The target was an acyl carrier protein from Rhodobacterales.

Target sequence: MSSIATITTSIAKVRSDLDPEWLEPDTRMRADLGLTSIDLLNVLALVTQSIGKKIMYEPLLLPEGKPRAELTIGELAAFVDDNLDAAEPDVVAM

Starting nanobody, numbered sequentially like the target: QVQLQESGGGLVQAGGSLRLSCAASGNISSIRPIGWYRQAPGKEREFVAAIFFSGFTRYADSVKGRFTISRDNAKNTVYLQMNSLKPEDTAVYYCASDNKKYWGQGTQVTVSS

Here is the predicted structure of the unmutated complex.
């Protein structure tokens, strides 16, 4: 399952006026989509629910302890993928 | 309930230009994201361009640099300026809103070689 598809579907559930087909990895959640902080938290909750694994989003949202100004769909997808690989019990970590 | 109406289609020679309009009416209260799609005979409908609530725009790769989507909020109308048209752009063009819940009737664009 592509994390991109999970994320775009989740965004469309929070913002039902948006077509997931319009969303690409370089789409910015605040500047392009106008997502509020509450919207973003709802998207993250939906992604977590869809994946079925708890993901600790603090490293993504507070890189080096500082709030990021912007987040793209691709950045979220890469973070989710990294956390899926690290959490899988059958995968030998690098 | 939202109604969408396309206009501006027609016959044009390759290299020419057309401007499509998508007028929104009915029970609408604010700026609404609108997407343009097209369907050529025997092909599946494909995404063309969209304009978001924020004013951000998105384009299919096949039309980038040739098509421009814009919005006139006072008229509740979204425009698709189509330049450098190619025969491959021949299709019925539709606008849609609310994640494809509301559609216009379509307007035919025919690009002759």
């Amino acid at each position: 399952m592509s994390s991109i598809a999970t994320i775009t579907t989740s965004i469309a559930k929070v913002r039902s006026d948006l077509d997931p087909e319009w969303l690409e990895p370089d789409t910015r959640m605040r500047a392009d989509l106008g997502l509020t902080s509450i919207d973003l938290l709802n998207v993250l909750a939906l992604v977590t629910q869809s994946i079925g694994k708890k993901i600790m989003y603090e490293p993504l949202l507070l890189p080096e302890g500082k709030p990021r100004a912007e987040l793209t769909i691709g950045e979220l997808a890469a973070f989710v993928d990294d956390n899926l690989d690290a959490a899988e019990p059958d995968v030998v970590a690098m | 309930q939202v109604q969408l109406q396309e206009s501006g289609g027609g016959l044009v020679q390759a290299g020419g230009s057309l401007r499509l309009s998508c007028a929104a009416s009915g029970n609408i209260s604010s700026i609404r994201p609108i997407g343009w799609y097209r369907q050529a005979p025997g092909k599946e409908r494909e995404f063309v361009a969209a304009i978001f609530f924020s004013g951000f725009t998105r384009y299919a790769d096949s039309v980038k640099g040739r098509f421009t989507i814009s919005r006139d909020n006072a008229k509740n109308t979204v425009y698709l300026q189509m330049n450098s048209l190619k025969p491959e752009d021949t299709a019925v063009y539709y606008c849609a809103s609310d994640n494809k819940k509301y559609w216009g009737q379509g307007t035919q664009v025919t690009v002759s070689s």

All structures and changes in binding described here were computed, not measured.

The first mutant changed F to Y at binder position 56 in CDR2, where the ring had packed against target D32. There was reason to expect weaker binding. No reliable pose emerged, perhaps because the added hydroxyl was poorly accommodated. The starting design remained the parent sequence, the best so far and the basis for further substitutions.

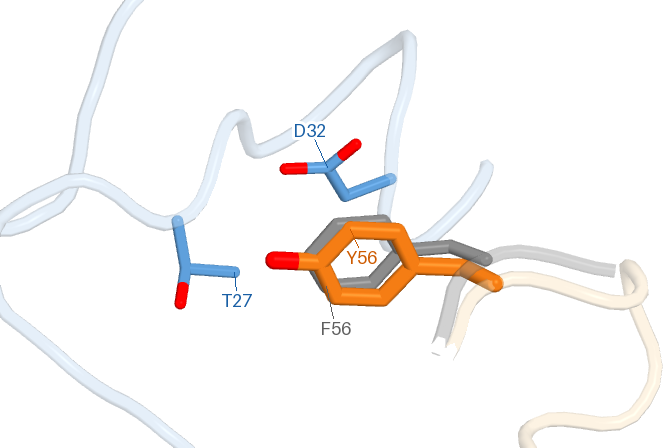
F to Y at position 56 beside target T27 and D32, with the old side chain gray, the new one orange and target residues blue. In every panel, a dashed line is a polar contact in that particular model; the discussion ignores those that don't recur across predictions.

In CDR3, K to R at position 100 replaced a lysine that formed salt bridges with target D19 and E21. As modeled, the substitution appeared to impair binding and was dropped. The complex could not be placed with confidence. Since the charge was conserved, the shape of the charged group probably mattered too.

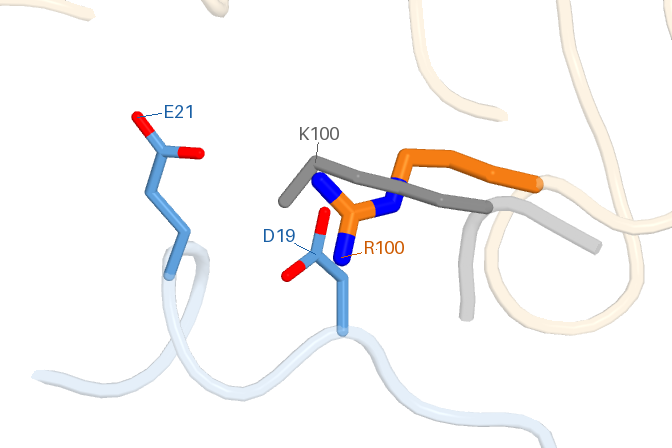
K to R at position 100, with target D19 and E21.

S to N at position 54 altered a CDR2 residue that hydrogen-bonded to the backbone of target D32. This substitution was expected to improve binding, and the mutant became the parent sequence. The asparagine bonded to the backbone of both A31 and D32, plausibly because its amide reached farther than a hydroxyl. Binder F53 also gained packing against target R15 and L33.

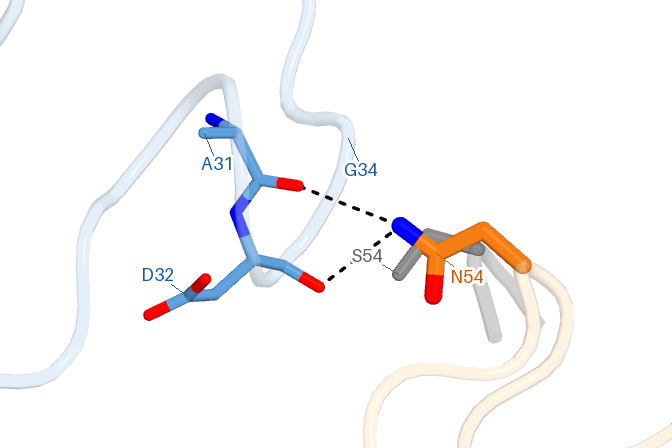
S to N at position 54, with target A31, D32 and G34.

P to V at position 33 removed a CDR1 proline that lay against target D17, L18 and W22. There was reason to expect much weaker binding, so the proline stayed. No dependable pose was found. Valine is similarly nonpolar but lacks the ring that restrains the backbone and may have shaped this loop.

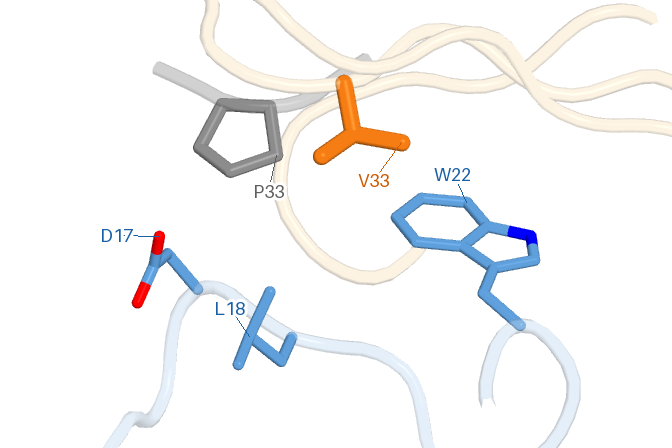
P to V at position 33, with target D17, L18 and W22.

G to A at position 35 added a methyl group where CDR1 had only grazed target W22. In the model, this appeared to impair binding severely, and it was not retained. The alanine packed against W22, while binder K64 gained a salt bridge with target E24 and binder N99 reached target S16 and D17. However, binder Y37 lost its hydrogen bond to W22, and binder P33 and F52 lost contact with target L18 and L23, respectively. In these surroundings, the methyl may have displaced the binder.

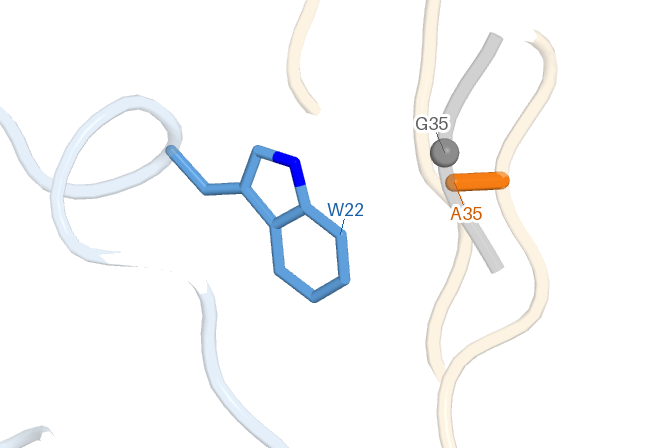
G to A at position 35, with target W22.

A to V at position 50 enlarged a CDR2 side chain resting on target W22. The substitution was expected to weaken binding and was set aside. Valine still met W22, and binder N99 gained contacts with target S16 and D17, but binder P33 left target D17 and L18, and binder F52 left target L23. The added bulk seemed to fit poorly among its existing neighbors.

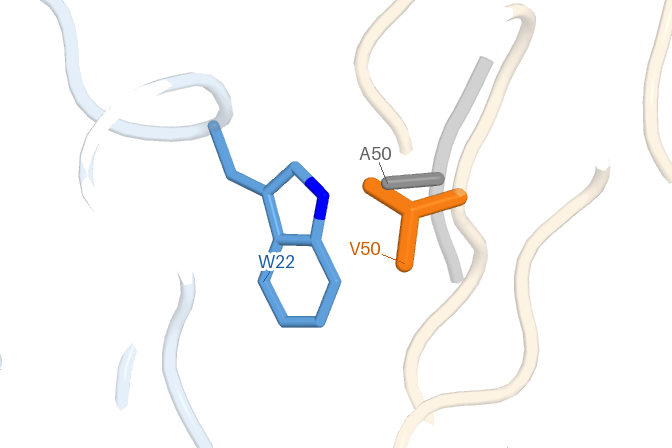
A to V at position 50, with target W22.

The next mutant combined G to L at position 35, F to V at 53, D to N at 98 and N to P at 99. On the target, the glycine had brushed W22, the phenylalanine had covered R15, L33 and G34, the aspartate had skimmed S16 and D17, and the asparagine had packed against L18 and D19. There was reason to expect far weaker binding, and the parent sequence stood. Without a credible pose, no single substitution could be blamed.

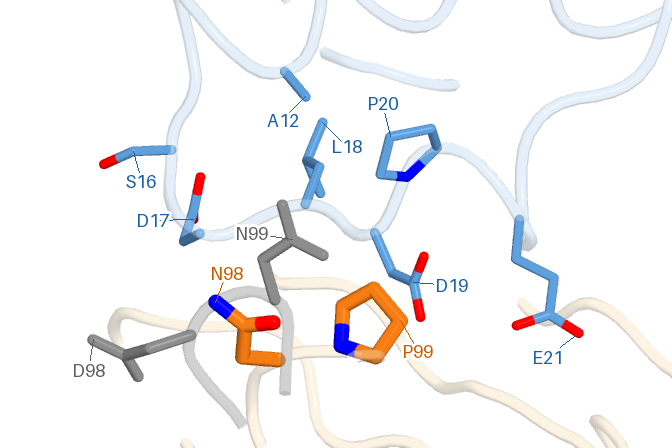
N to P at position 99 and D to N at 98, overlaid on the parent pose near target S16 through E21.

N to W at position 99 replaced the CDR3 asparagine lying against target L18 and D19. The modeled substitution appeared to impair binding greatly and was discarded. The binder had no clear placement, possibly because an indole was too bulky for this largely polar loop of the target.

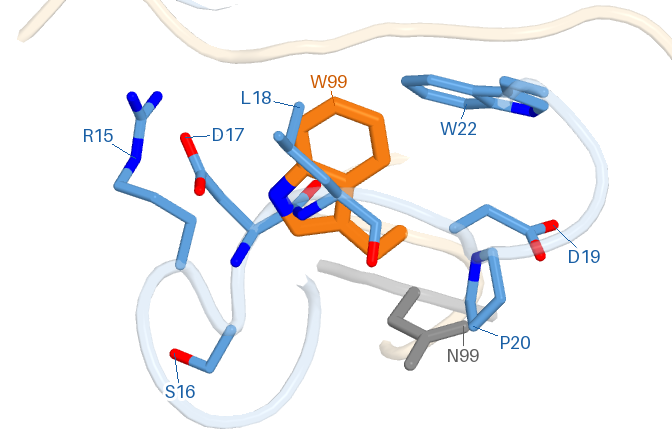
N to W at position 99, overlaid on the parent pose near target S16, D17, L18 and D19.

Another mutant carried I to Y at position 34, A to N at 50, F to Y at 53 and N to F at 99. The isoleucine had grazed target W22 and the alanine had packed on it; the phenylalanine had met target R15, L33 and G34, and the asparagine target L18 and D19. The combination was expected to weaken binding sharply and was not kept. No trustworthy pose resulted. Added bulk or new polarity beside W22 could have been responsible.

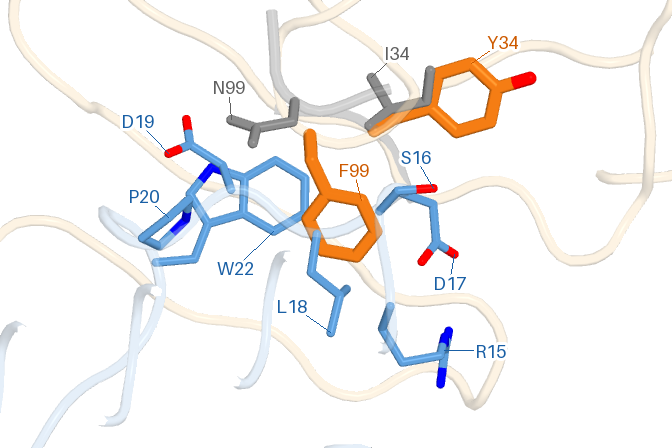
N to F at position 99 and I to Y at 34, overlaid on the parent pose near target L18, D19 and W22.

P to R at position 33 was then joined with N to T at 54, F to Y at 56 and R to E at 58. The first three residues had contacted the target at D17, L18 and W22, the A31 and D32 backbone, and D32, respectively. The arginine had formed salt bridges with target E24 and D26 and hydrogen bonds with T27 and the W22 backbone. There was reason to expect much weaker binding, and all four were dropped. The pose was unresolved. Placing glutamate near an acidic patch may have contributed, though its effect was not isolated.

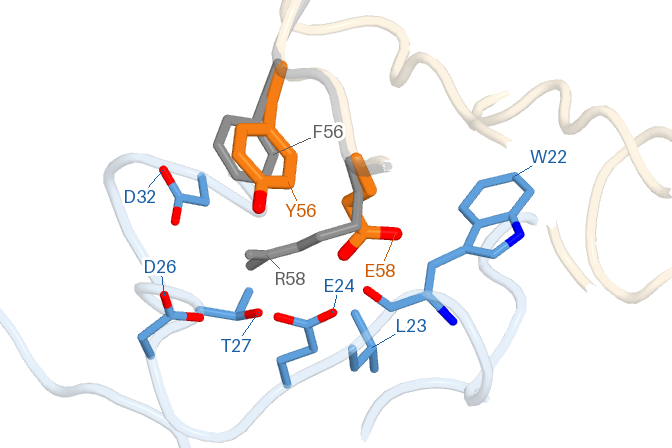
R to E at position 58 and F to Y at 56, overlaid on the parent pose near target E24, D26, T27 and D32.

P to F at position 33 put an aromatic ring where proline had touched target D17, L18 and W22. As modeled, it appeared to impair binding severely, and proline was retained. No convincing pose formed. As with valine, nonpolar character alone seemed insufficient to replace the compact, rigid proline.

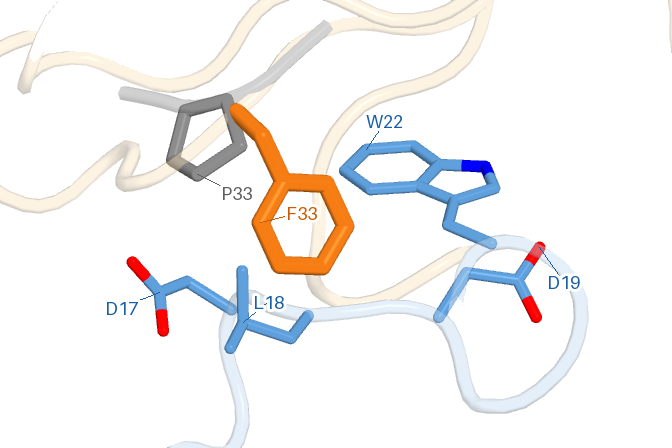
P to F at position 33, overlaid on the parent pose near target D17, L18, D19 and W22.

A further mutant combined R to Q at position 32, I to M at 34, F to T at 53 and F to L at 56. The arginine had lacked a steady contact, the isoleucine had brushed target W22, and the phenylalanines had packed against the target at R15, L33 and G34 and at D32, respectively. These substitutions were expected to weaken binding greatly and were abandoned. The placement was uncertain, although losing both aromatic surfaces was one possible cause.

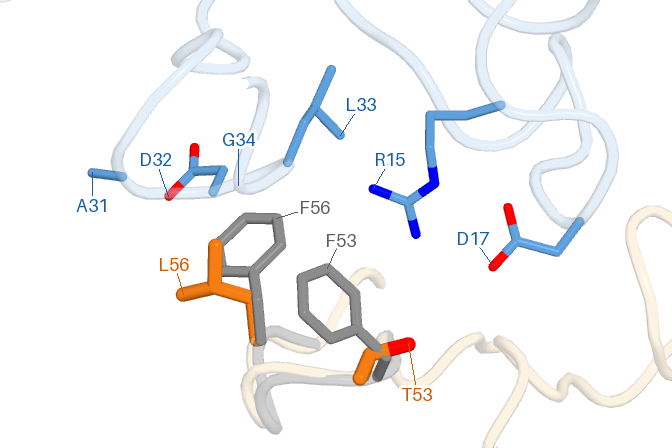
F to T at position 53 and F to L at 56, overlaid on the parent pose near target R15, D32, L33 and G34.

G to P at position 35 was tested with N to G at 54, Y to Q at 59 and N to Q at 99. The glycine and tyrosine had lightly touched target W22 and E24, respectively; binder N54 had bonded to the target backbone at A31 and D32, and binder N99 had met target L18 and D19. There was reason to expect far weaker binding, leaving the parent sequence unchanged. No reliable pose emerged. Removing the amide at 54 or constraining the backbone at 35 might each have been costly.

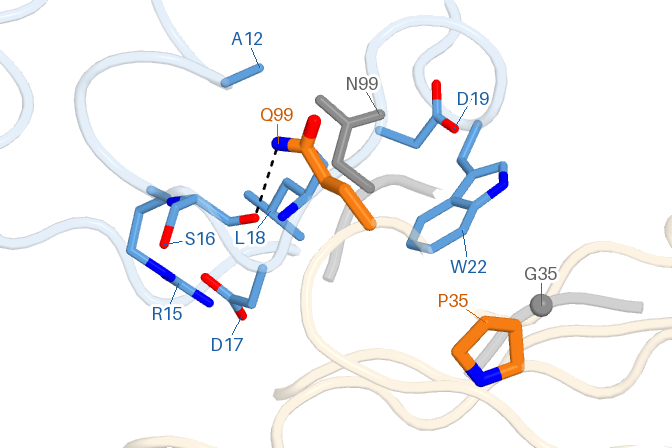
N to Q at position 99 and G to P at 35, with target D17, L18, D19 and W22.

D to Q at position 98 changed a CDR3 residue that only skimmed target S16 and D17. In the model, it appeared to impair binding greatly and was rejected. No dependable pose was obtained, and such marginal contacts did not explain the loss. The aspartate may have supported the loop itself.

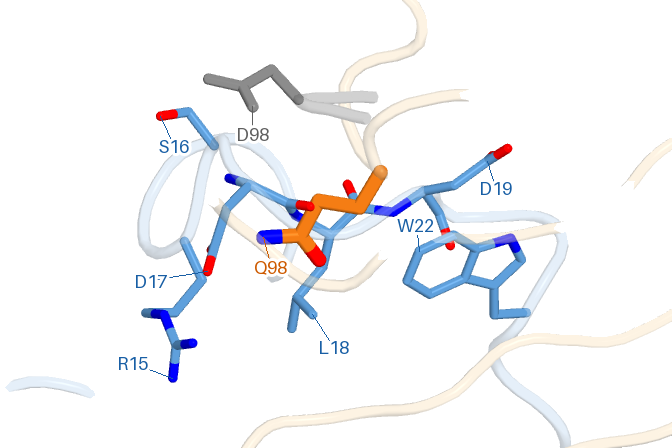
D to Q at position 98, overlaid on the parent pose near target S16 and D17.

The next mutant carried R to G at position 32, A to V at 50, F to L at 52 and R to V at 58. Binder R32 had made no steady contact, A50 had rested on target W22, and F52 had packed against target L18, W22, L23 and L33. Binder R58 had made polar contacts with target W22, E24, D26 and T27. The combination was expected to improve binding and became the parent sequence.

Both valines packed against target W22, the leucine kept target L18 and L33, and the glycine made no steady contact. Binder F56 gained target T27, K64 paired with target E24, and N99 bonded to the target S16 backbone. Binder Y37 lost its hydrogen bonds to target D19 and W22, and P33 lost target L18. Smaller residues at 52 and 58 may have made room for V50, which had been unfavorable alone, but no single substitution could be credited.

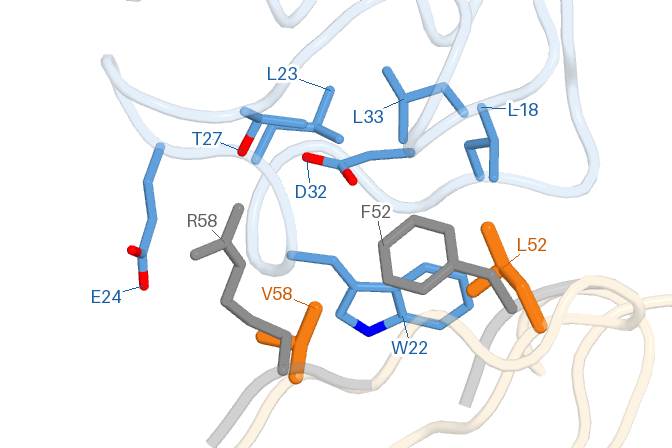
F to L at position 52 and R to V at 58, with target L18, W22, E24 and L33.

P to V at position 33 was next combined with V to W at 50, L to Y at 52 and D to N at 98. On the target, the proline had packed against D17 and W22, the valine against W22, and the leucine against L18 and L33, while the aspartate had grazed D17. There was reason to expect much weaker binding, and none was carried forward. The pose was indeterminate. The aromatic rings may have overfilled the site, and the proline substitution had already fared badly alone.

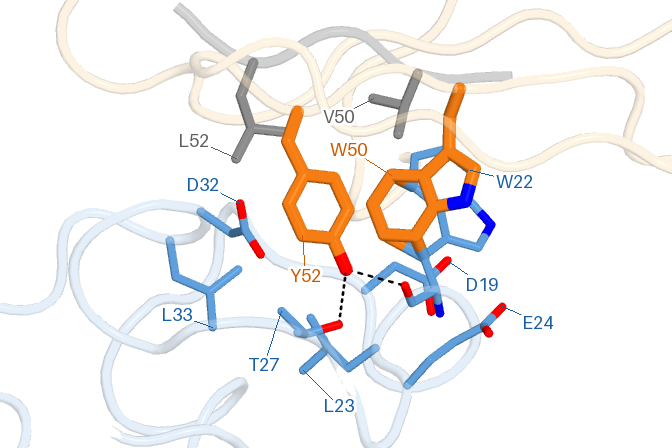
L to Y at position 52 and V to W at 50, with target W22, L23 and L33.

V to I at position 58 lengthened a side chain packed against target W22. The modeled substitution appeared to impair binding severely, so valine stayed. Isoleucine still touched W22, but binder F56 lost target T27, and binder N99 lost its packing on target D17 and its bond to the L18 backbone. Binder D61 also approached the like charge of target E24. Extra branched bulk probably shifted the binder.

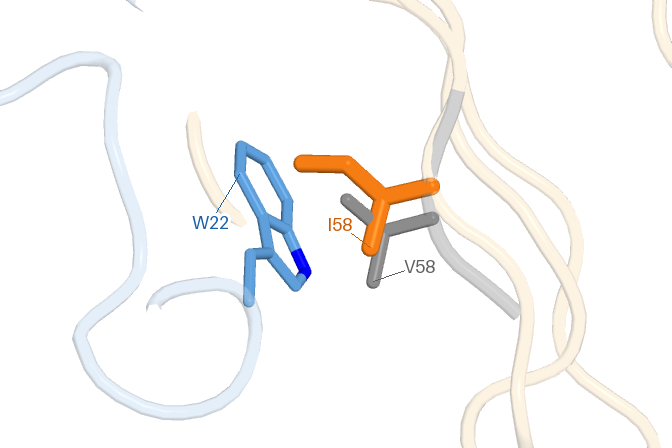
V to I at position 58, with target W22.

G to A at position 35 was tried again, now where the glycine had no steady target contact. The substitution was expected to improve binding and was kept. The alanine touched target W22 only lightly, which explained little by itself. The intervening changes may have left room for a methyl group that had previously disturbed the fit.

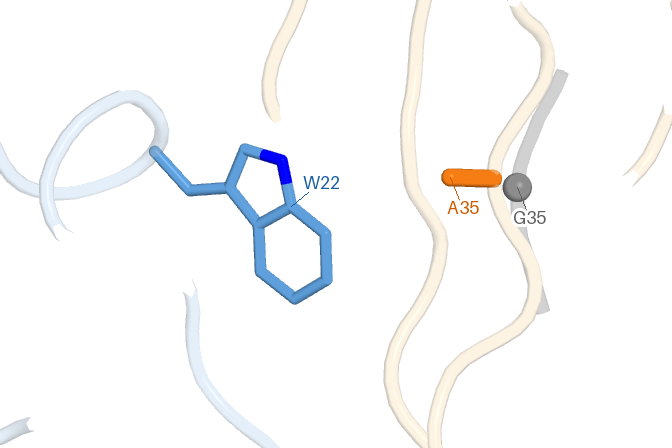
G to A at position 35, with target W22.

This mutant was the best overall, with far better predicted binding than the starting design. It carried G32, A35, V50, L52, N54 and V58.

Final sequence: QVQLQESGGGLVQAGGSLRLSCAASGNISSIGPIAWYRQAPGKEREFVAVILFNGFTVYADSVKGRFTISRDNAKNTVYLQMNSLKPEDTAVYYCASDNKKYWGQGTQVTVSS

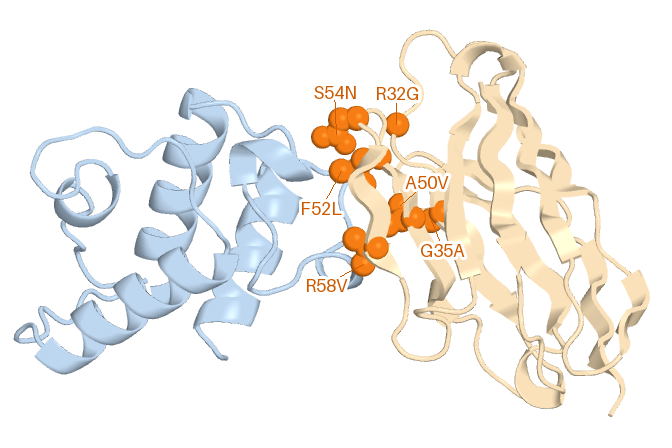
The final complex, with the target pale blue, the binder pale orange and side chains differing from the start as orange spheres.

The predictions favored a closely fitted nonpolar surface around target W22, formed by binder P33, F47, V50 and V58, with L52 against target L18 and L33 and F56 against target T27 and D32. Around it, they favored asparagines that bonded to the target backbone, N54 at A31 and D32 and N99 at S16 and L18. Lysines met the acidic residues, K64 at target E24 and K100 at target D19.

They disfavored replacing binder P33, a large aromatic residue at 99, and even the modest changes to tyrosine at 56, isoleucine at 58, glutamine at 98 or arginine at 100. Near target W22, the preferred size depended on the neighbors: A35 and V50 were unfavorable alone in an earlier parent sequence, yet both belonged to the best predicted design.